# Substitutions in a minibinder against a Photobacterium DUF2835 protein

A lone arginine stood out among the tyrosines and leucines of the binding site on the target, a DUF2835 domain-containing protein from Photobacterium. All structures and binding changes described here came from a model's prediction of each variant's interface, and none was measured.

Target sequence: MRSFTFTINISYTLFLQHYSGATSSVVVLTDTGLKLQLPAVRLRGFLTHAGITGKFRVIVNSDNKFEAIERL

Starting 94-residue minibinder: SLMIDYLRKKAQEFKDWTAANPDASVKEALARHLAVHKLMVQELARLEAEGGGEAAVKIKQVKQLMKDHEDELMEFLDRADARAKARNASGLNQ

A model of the two together, with the target as the first chain:
Amino acid sequence: MRSFTFTINISYTLFLQHYSGATSSVVVLTDTGLKLQLPAVRLRGFLTHAGITGKFRVIVNSDNKFEAIERL
Amino acid sequence: SLMIDYLRKKAQEFKDWTAANPDASVKEALARHLAVHKLMVQELARLEAEGGGEAAVKIKQVKQLMKDHEDELMEFLDRADARAKARNASGLNQ
Repeated sequence: MRSFTFTINISYTLFLQHYSGATSSVVVLTDTGLKLQLPAVRLRGFLTHAGITGKFRVIVNSDNKFEAIERL
Repeated sequence: SLMIDYLRKKAQEFKDWTAANPDASVKEALARHLAVHKLMVQELARLEAEGGGEAAVKIKQVKQLMKDHEDELMEFLDRADARAKARNASGLNQ
């Protein structure tokens, strides 16, 4: 299991305008400069009327597949 | 208040639309949802600028309406995602 951190600040409307369904993905820039492609549906769970803001940790398995995400 | 009653009506119209149109596209649902959401954001901003104790009560009511309206969209999206997954049974959702 590897973990990465990233910071995001995206508005409610902007996130939803890019949401195209269950297969949508979002590319984030980690704090170490790595670009990660995450399932948008996993970020959707943090969406409020204020959008998605904050610092997050993402965990990937040994195959570099998405495993979990948490707000820090 | 008349504005909060209006917002409740608009949110109820979206809820009723999703029940009547369970197979509608995600794009259409998002457009309808965001039109109502915009009205709520505008009223919240107006109340926050007004200030005072009466405004504070109304702010709480609008925030609850926004939460409920958000939850309605998430339920619609969950059903749409599940339907898309079922249609693509040979494909993988990760």

Binder helix 2 laid L30, H33, L34 and H37 across target Y12, L16 and H49. Helix 3 shared that patch and continued toward target Y19 and the arginine, R44, which formed salt bridges with binder D78 and D81. Each variant was compared with its parent sequence, the best design up to that point.

## L34N/L77E

With L34N/L77E, predicted binding came out far weaker than for the parent sequence. Binder L34 had rested against target Y12 and L16, and binder L77 against target Y19 and R44. The variant could not be placed reliably. Polar side chains plausibly suited these packing positions poorly, but their effects were not separable.

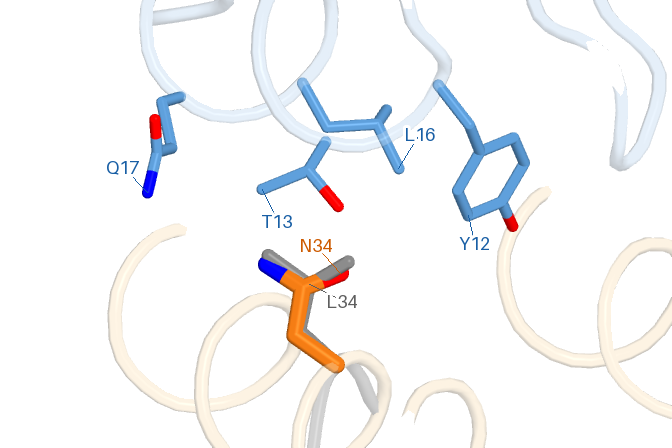
L34N overlaid on the earlier pose, with the old side chain gray, the new one orange, and target Y12, T13, L16 and Q17 blue. Throughout, dashed lines are the polar contacts of just the one model drawn; the text counts only contacts that most of the models share.

## H37D/D81G

H37D/D81G seemed to hurt modelled binding badly. Binder H37 had contacted target Y12 and H49, while D81 had paired with target R44 and hydrogen-bonded to the A22 backbone. No trustworthy pose emerged, though aspartate lacks histidine's ring and glycine cannot form a salt bridge.

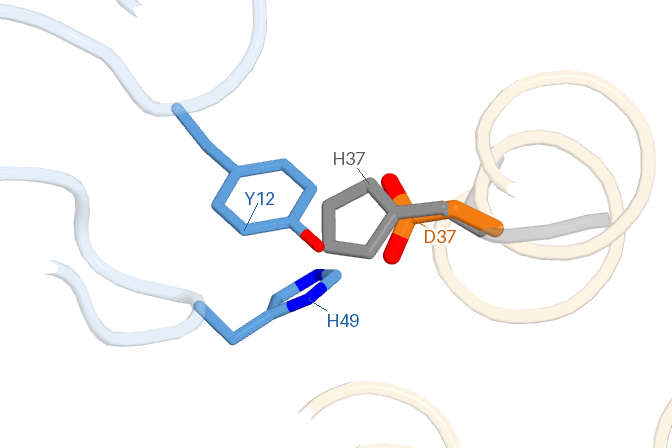
H37D beside target Y12 and H49.

## L73W

L73W was, by prediction, probably a worse binder. The leucine on helix 3 had touched target L16. Tryptophan may have been too bulky there, but its placement was too uncertain to tell.

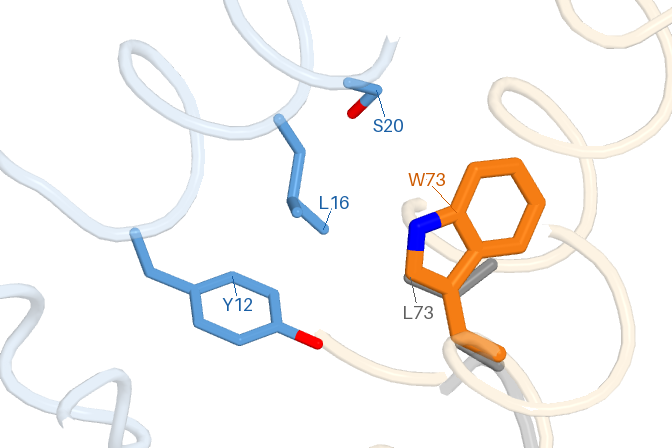
L73W with target Y12, L16 and S20.

## L34H

With L34H in place, computed binding fell. No dependable pose showed what replaced the leucine's contacts with target Y12 and L16. Both polar replacements at binder position 34 had now appeared in poorer variants, suggesting a preference for a hydrophobic side chain.

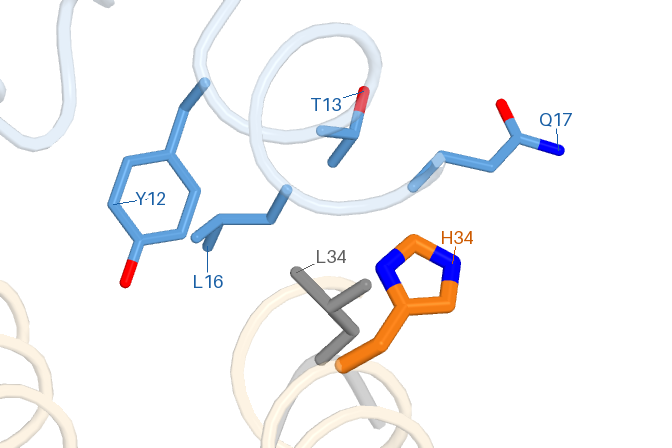
L34H near target Y12, T13, L16 and Q17.

## M74F

In this model, M74F appeared to leave the binder better at binding the target. Methionine on helix 3 had reached only target R44, whereas phenylalanine, in a shifted pose, met target F15, L16, Y19, R44 and L47. The ring probably filled this largely hydrophobic patch more completely. Binder D78 also gained hydrogen bonds to target Y19 and the A22 backbone, although binder H33 and E70 lost some packing. This variant became the parent sequence.

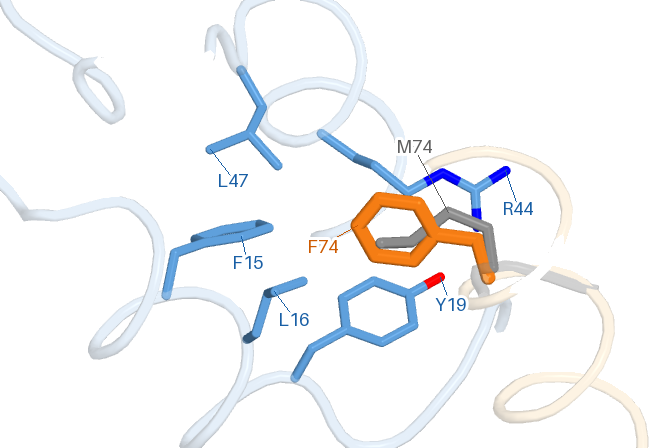
M74F among target F15, L16, Y19, R44 and L47, with the old binder overlaid on the new pose.

## D78W

The D78W variant was predicted to lose much of its affinity. Aspartate had supplied those hydrogen bonds and the salt bridge to target R44, while tryptophan found no lasting contact and the pose moved. A large neutral ring seemed a poor substitute for a carboxylate facing arginine.

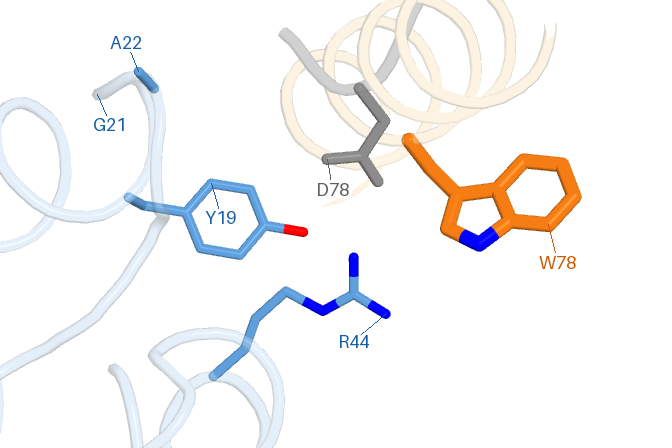
D78W with target Y19, G21, A22 and R44.

## D78N

With D78N, modelled binding came out weaker than for the parent sequence. Asparagine kept aspartate's size but none of its stable contacts, which pointed to the importance of charge. The pose shifted, and binder F74 lost target L16 and Y19.

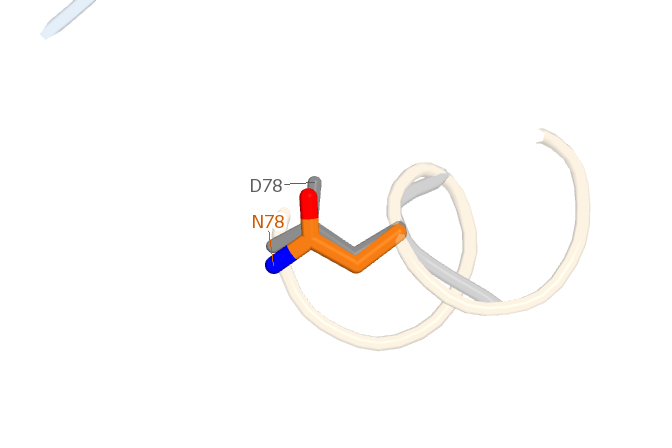
D78N with the old binder overlaid on the new pose and no target residue near enough to draw.

## L30M/E70F

L30M/E70F seemed to damage predicted binding severely. Binder position 30 kept target L16 but exchanged Q17 for Y19. Binder F70 pressed against target Y12 and L47, which glutamate had only grazed, yet binder D78 lost its hydrogen bonds. Added packing may thus have come at a cost elsewhere, though neither substitution was tested alone.

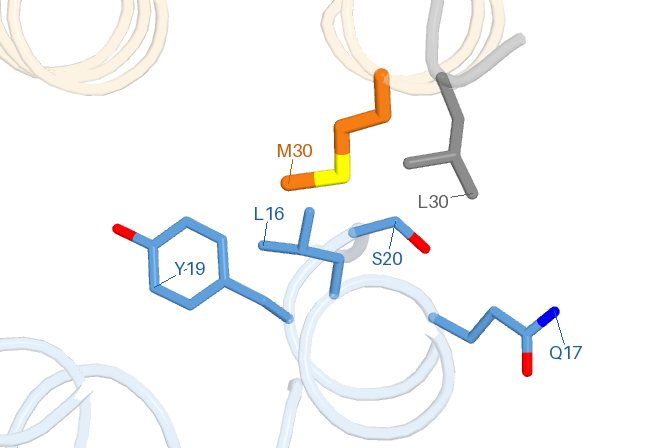
L30M with target L16, Q17, Y19 and S20.

## L44R/K85F

The prediction marked L44R/K85F as probably a much worse binder. Binder L44 had brushed target H49, and its replacement made no consistent contact. Binder K85 had hydrogen-bonded to target T23, whereas phenylalanine only skimmed target A22. The pose also moved, separating binder F74 from target L16 and Y19. Either substitution could have been responsible.

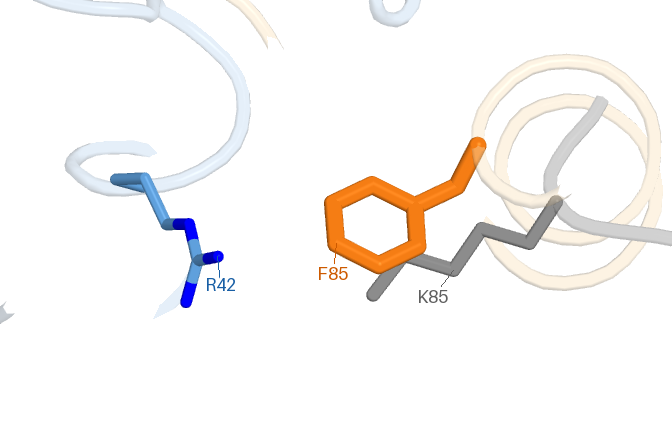
K85F near target R42, with the old binder overlaid on the new pose.

## E70T

With E70T in place, predicted binding rose. Glutamate had scarcely reached target Y12 and L47, but threonine both nestled against Y12 and hydrogen-bonded to it. A compact, uncharged residue apparently suited this spot, even though binder D78 lost its hydrogen bonds. E70T joined M74F in the parent sequence.

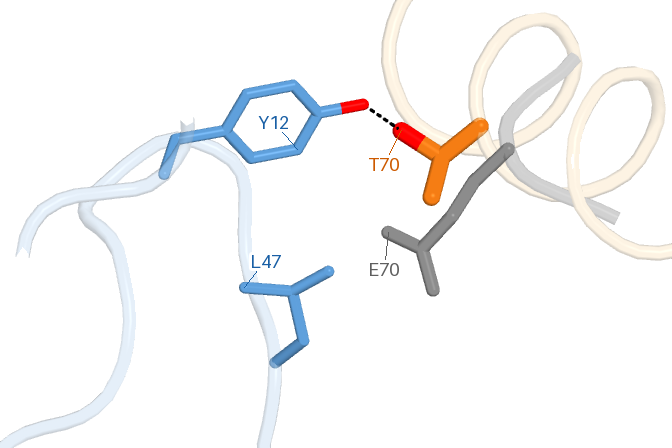
E70T beside target Y12 and L47.

## T70Y/D78W

In the model, T70Y/D78W appeared to leave the binder far worse at binding. Tyrosine contacted target Y12 and L47 without threonine's hydrogen bond, and tryptophan gave up the salt bridge to target R44. D78W had been harmful earlier, but this pair could not reveal the tyrosine's share.

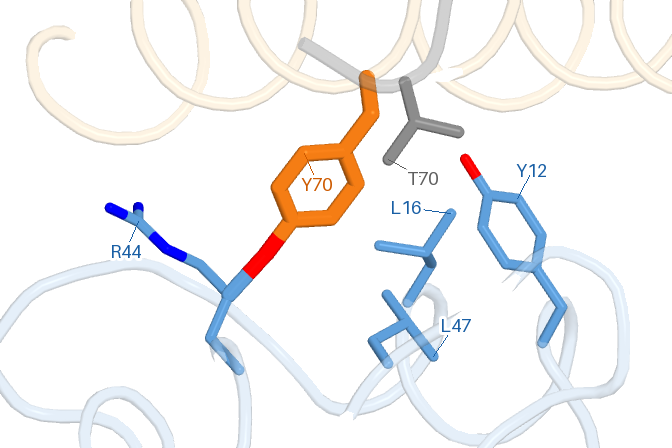
T70Y with target Y12, L16, R44 and L47.

## T70Y

The T70Y variant was expected to suffer a large loss of affinity, even with binder D78 intact. The ring lay against target Y12 and L47, trading the hydrogen bond to Y12 for one to the R44 backbone, while binder L30 lost target Q17. These contacts did not explain so large a drop, although excess bulk was a possible cause.

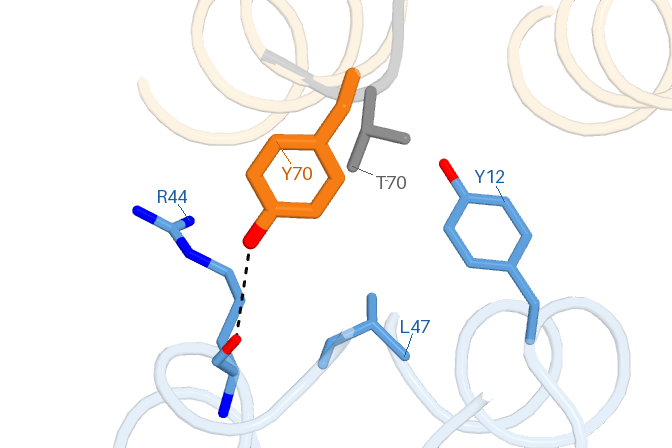
T70Y beside target Y12, R44 and L47.

## F74Q/D78V

With F74Q/D78V, computed binding came out below that of the parent sequence. In a shifted pose, glutamine touched target R44 and hydrogen-bonded to its backbone, but lacked phenylalanine's contacts with target L16, Y19 and L47. Valine reduced the salt bridge to a glancing contact. Both losses plausibly contributed.

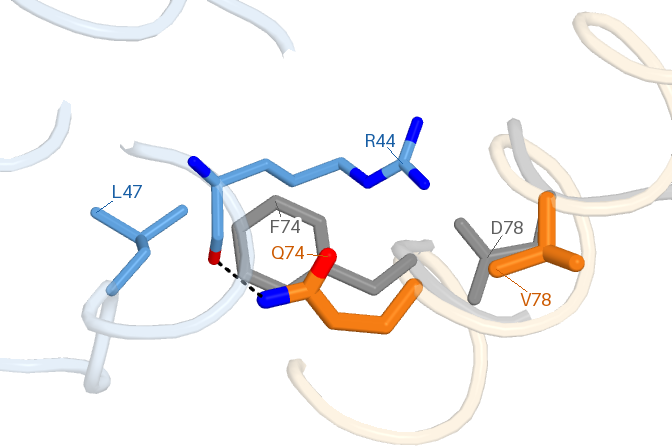
F74Q/D78V near target R44 and L47, with the old binder overlaid on the new pose.

## L30V/D78E

L30V/D78E seemed to hurt predicted binding. The shorter valine kept target L16 but lost Q17. Glutamate retained aspartate's charge yet hardly met target R44, suggesting that the salt bridge also depended on side-chain length. The cost could not be assigned to either substitution.

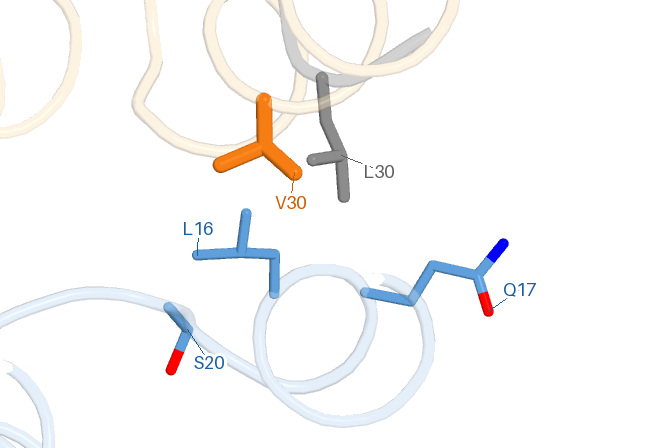
L30V with target L16, Q17 and S20.

## F74D

F74D was modelled as probably a poorer binder. Aspartate formed a salt bridge with target R44, but the pose shifted and the ring's contacts with target L16, Y19 and L47 disappeared. The charge pair apparently could not replace broad hydrophobic packing.

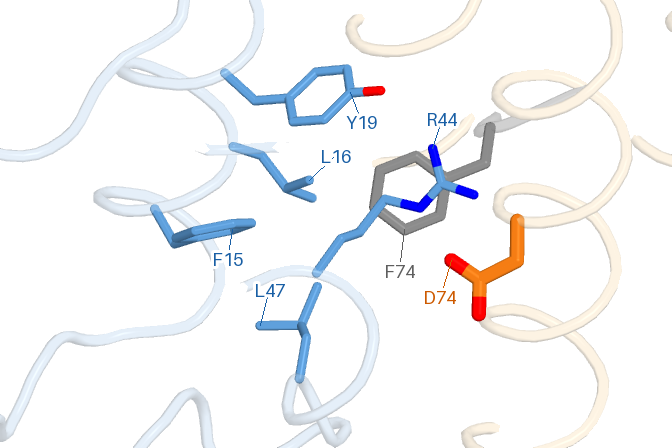
F74D among target F15, L16, Y19, R44 and L47.

## T70V

With T70V in place, predicted binding stayed about level. Valine, similar in shape to threonine, gave up the hydrogen bond to target Y12 but touched both Y12 and L16, and binder D78 regained its hydrogen bonds. The hydroxyl therefore looked dispensable. The parent sequence kept T70.

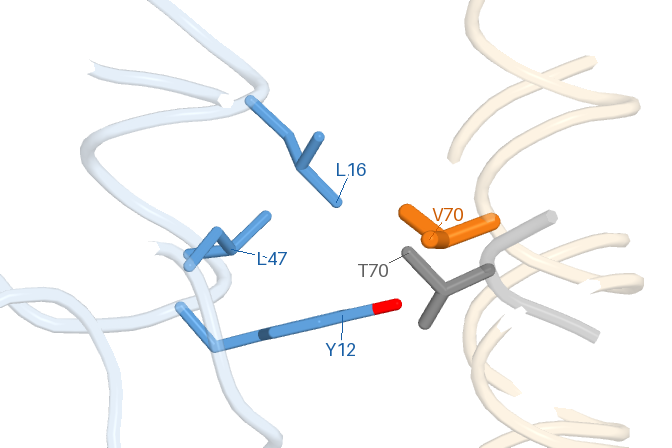
T70V beside target Y12, L16 and L47.

## T70L/D81K

In this model, T70L/D81K appeared to improve binding. Leucine replaced threonine's hydrogen bond with wider packing across target Y12, L16 and L47, although binder F74 lost L47. Binder D81 had held no stable contact in this parent sequence, whereas lysine lay along target Y19 and hydrogen-bonded to its backbone and to target S24. Either substitution might have supplied the gain, and both were carried forward.

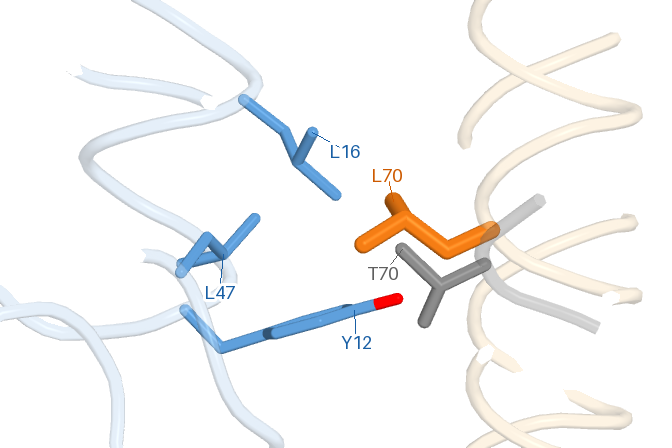
T70L beside target Y12, L16 and L47.

## E70L/M74F/D81K and what the target favored

The best design overall differed from the start by E70L/M74F/D81K. It was predicted to bind far better, with a confidently modelled interface.

Final sequence: SLMIDYLRKKAQEFKDWTAANPDASVKEALARHLAVHKLMVQELARLEAEGGGEAAVKIKQVKQLMKDHLDELFEFLDRAKARAKARNASGLNQ

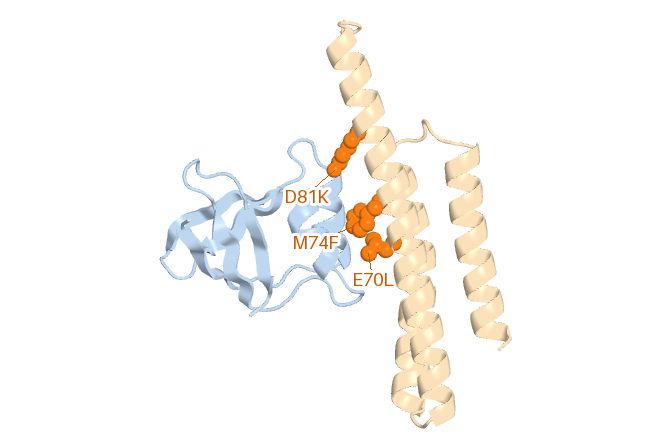
The whole final complex, with the target pale blue, the binder pale orange and the E70L/M74F/D81K side chains as orange spheres.

The predictions favored a hydrophobic center on binder helix 3, with phenylalanine at 74 spanning target L16, Y19 and R44, and an uncharged, non-aromatic residue such as leucine at 70 against target Y12. Beside it, they favored aspartate at 78 to pair with target R44. Lysine at 81 reached target Y19 and S24, though it was tested only together with L70. The best design also kept binder leucines 30, 34, 73 and 77 on the target's Y12, L16 and Y19 surface, and binder H33 and H37 at target Y12.

The predictions argued against aromatic rings at binder position 70, tryptophan at 73, polar residues at 34 or 74, and replacing the short, negatively charged side chain at 78.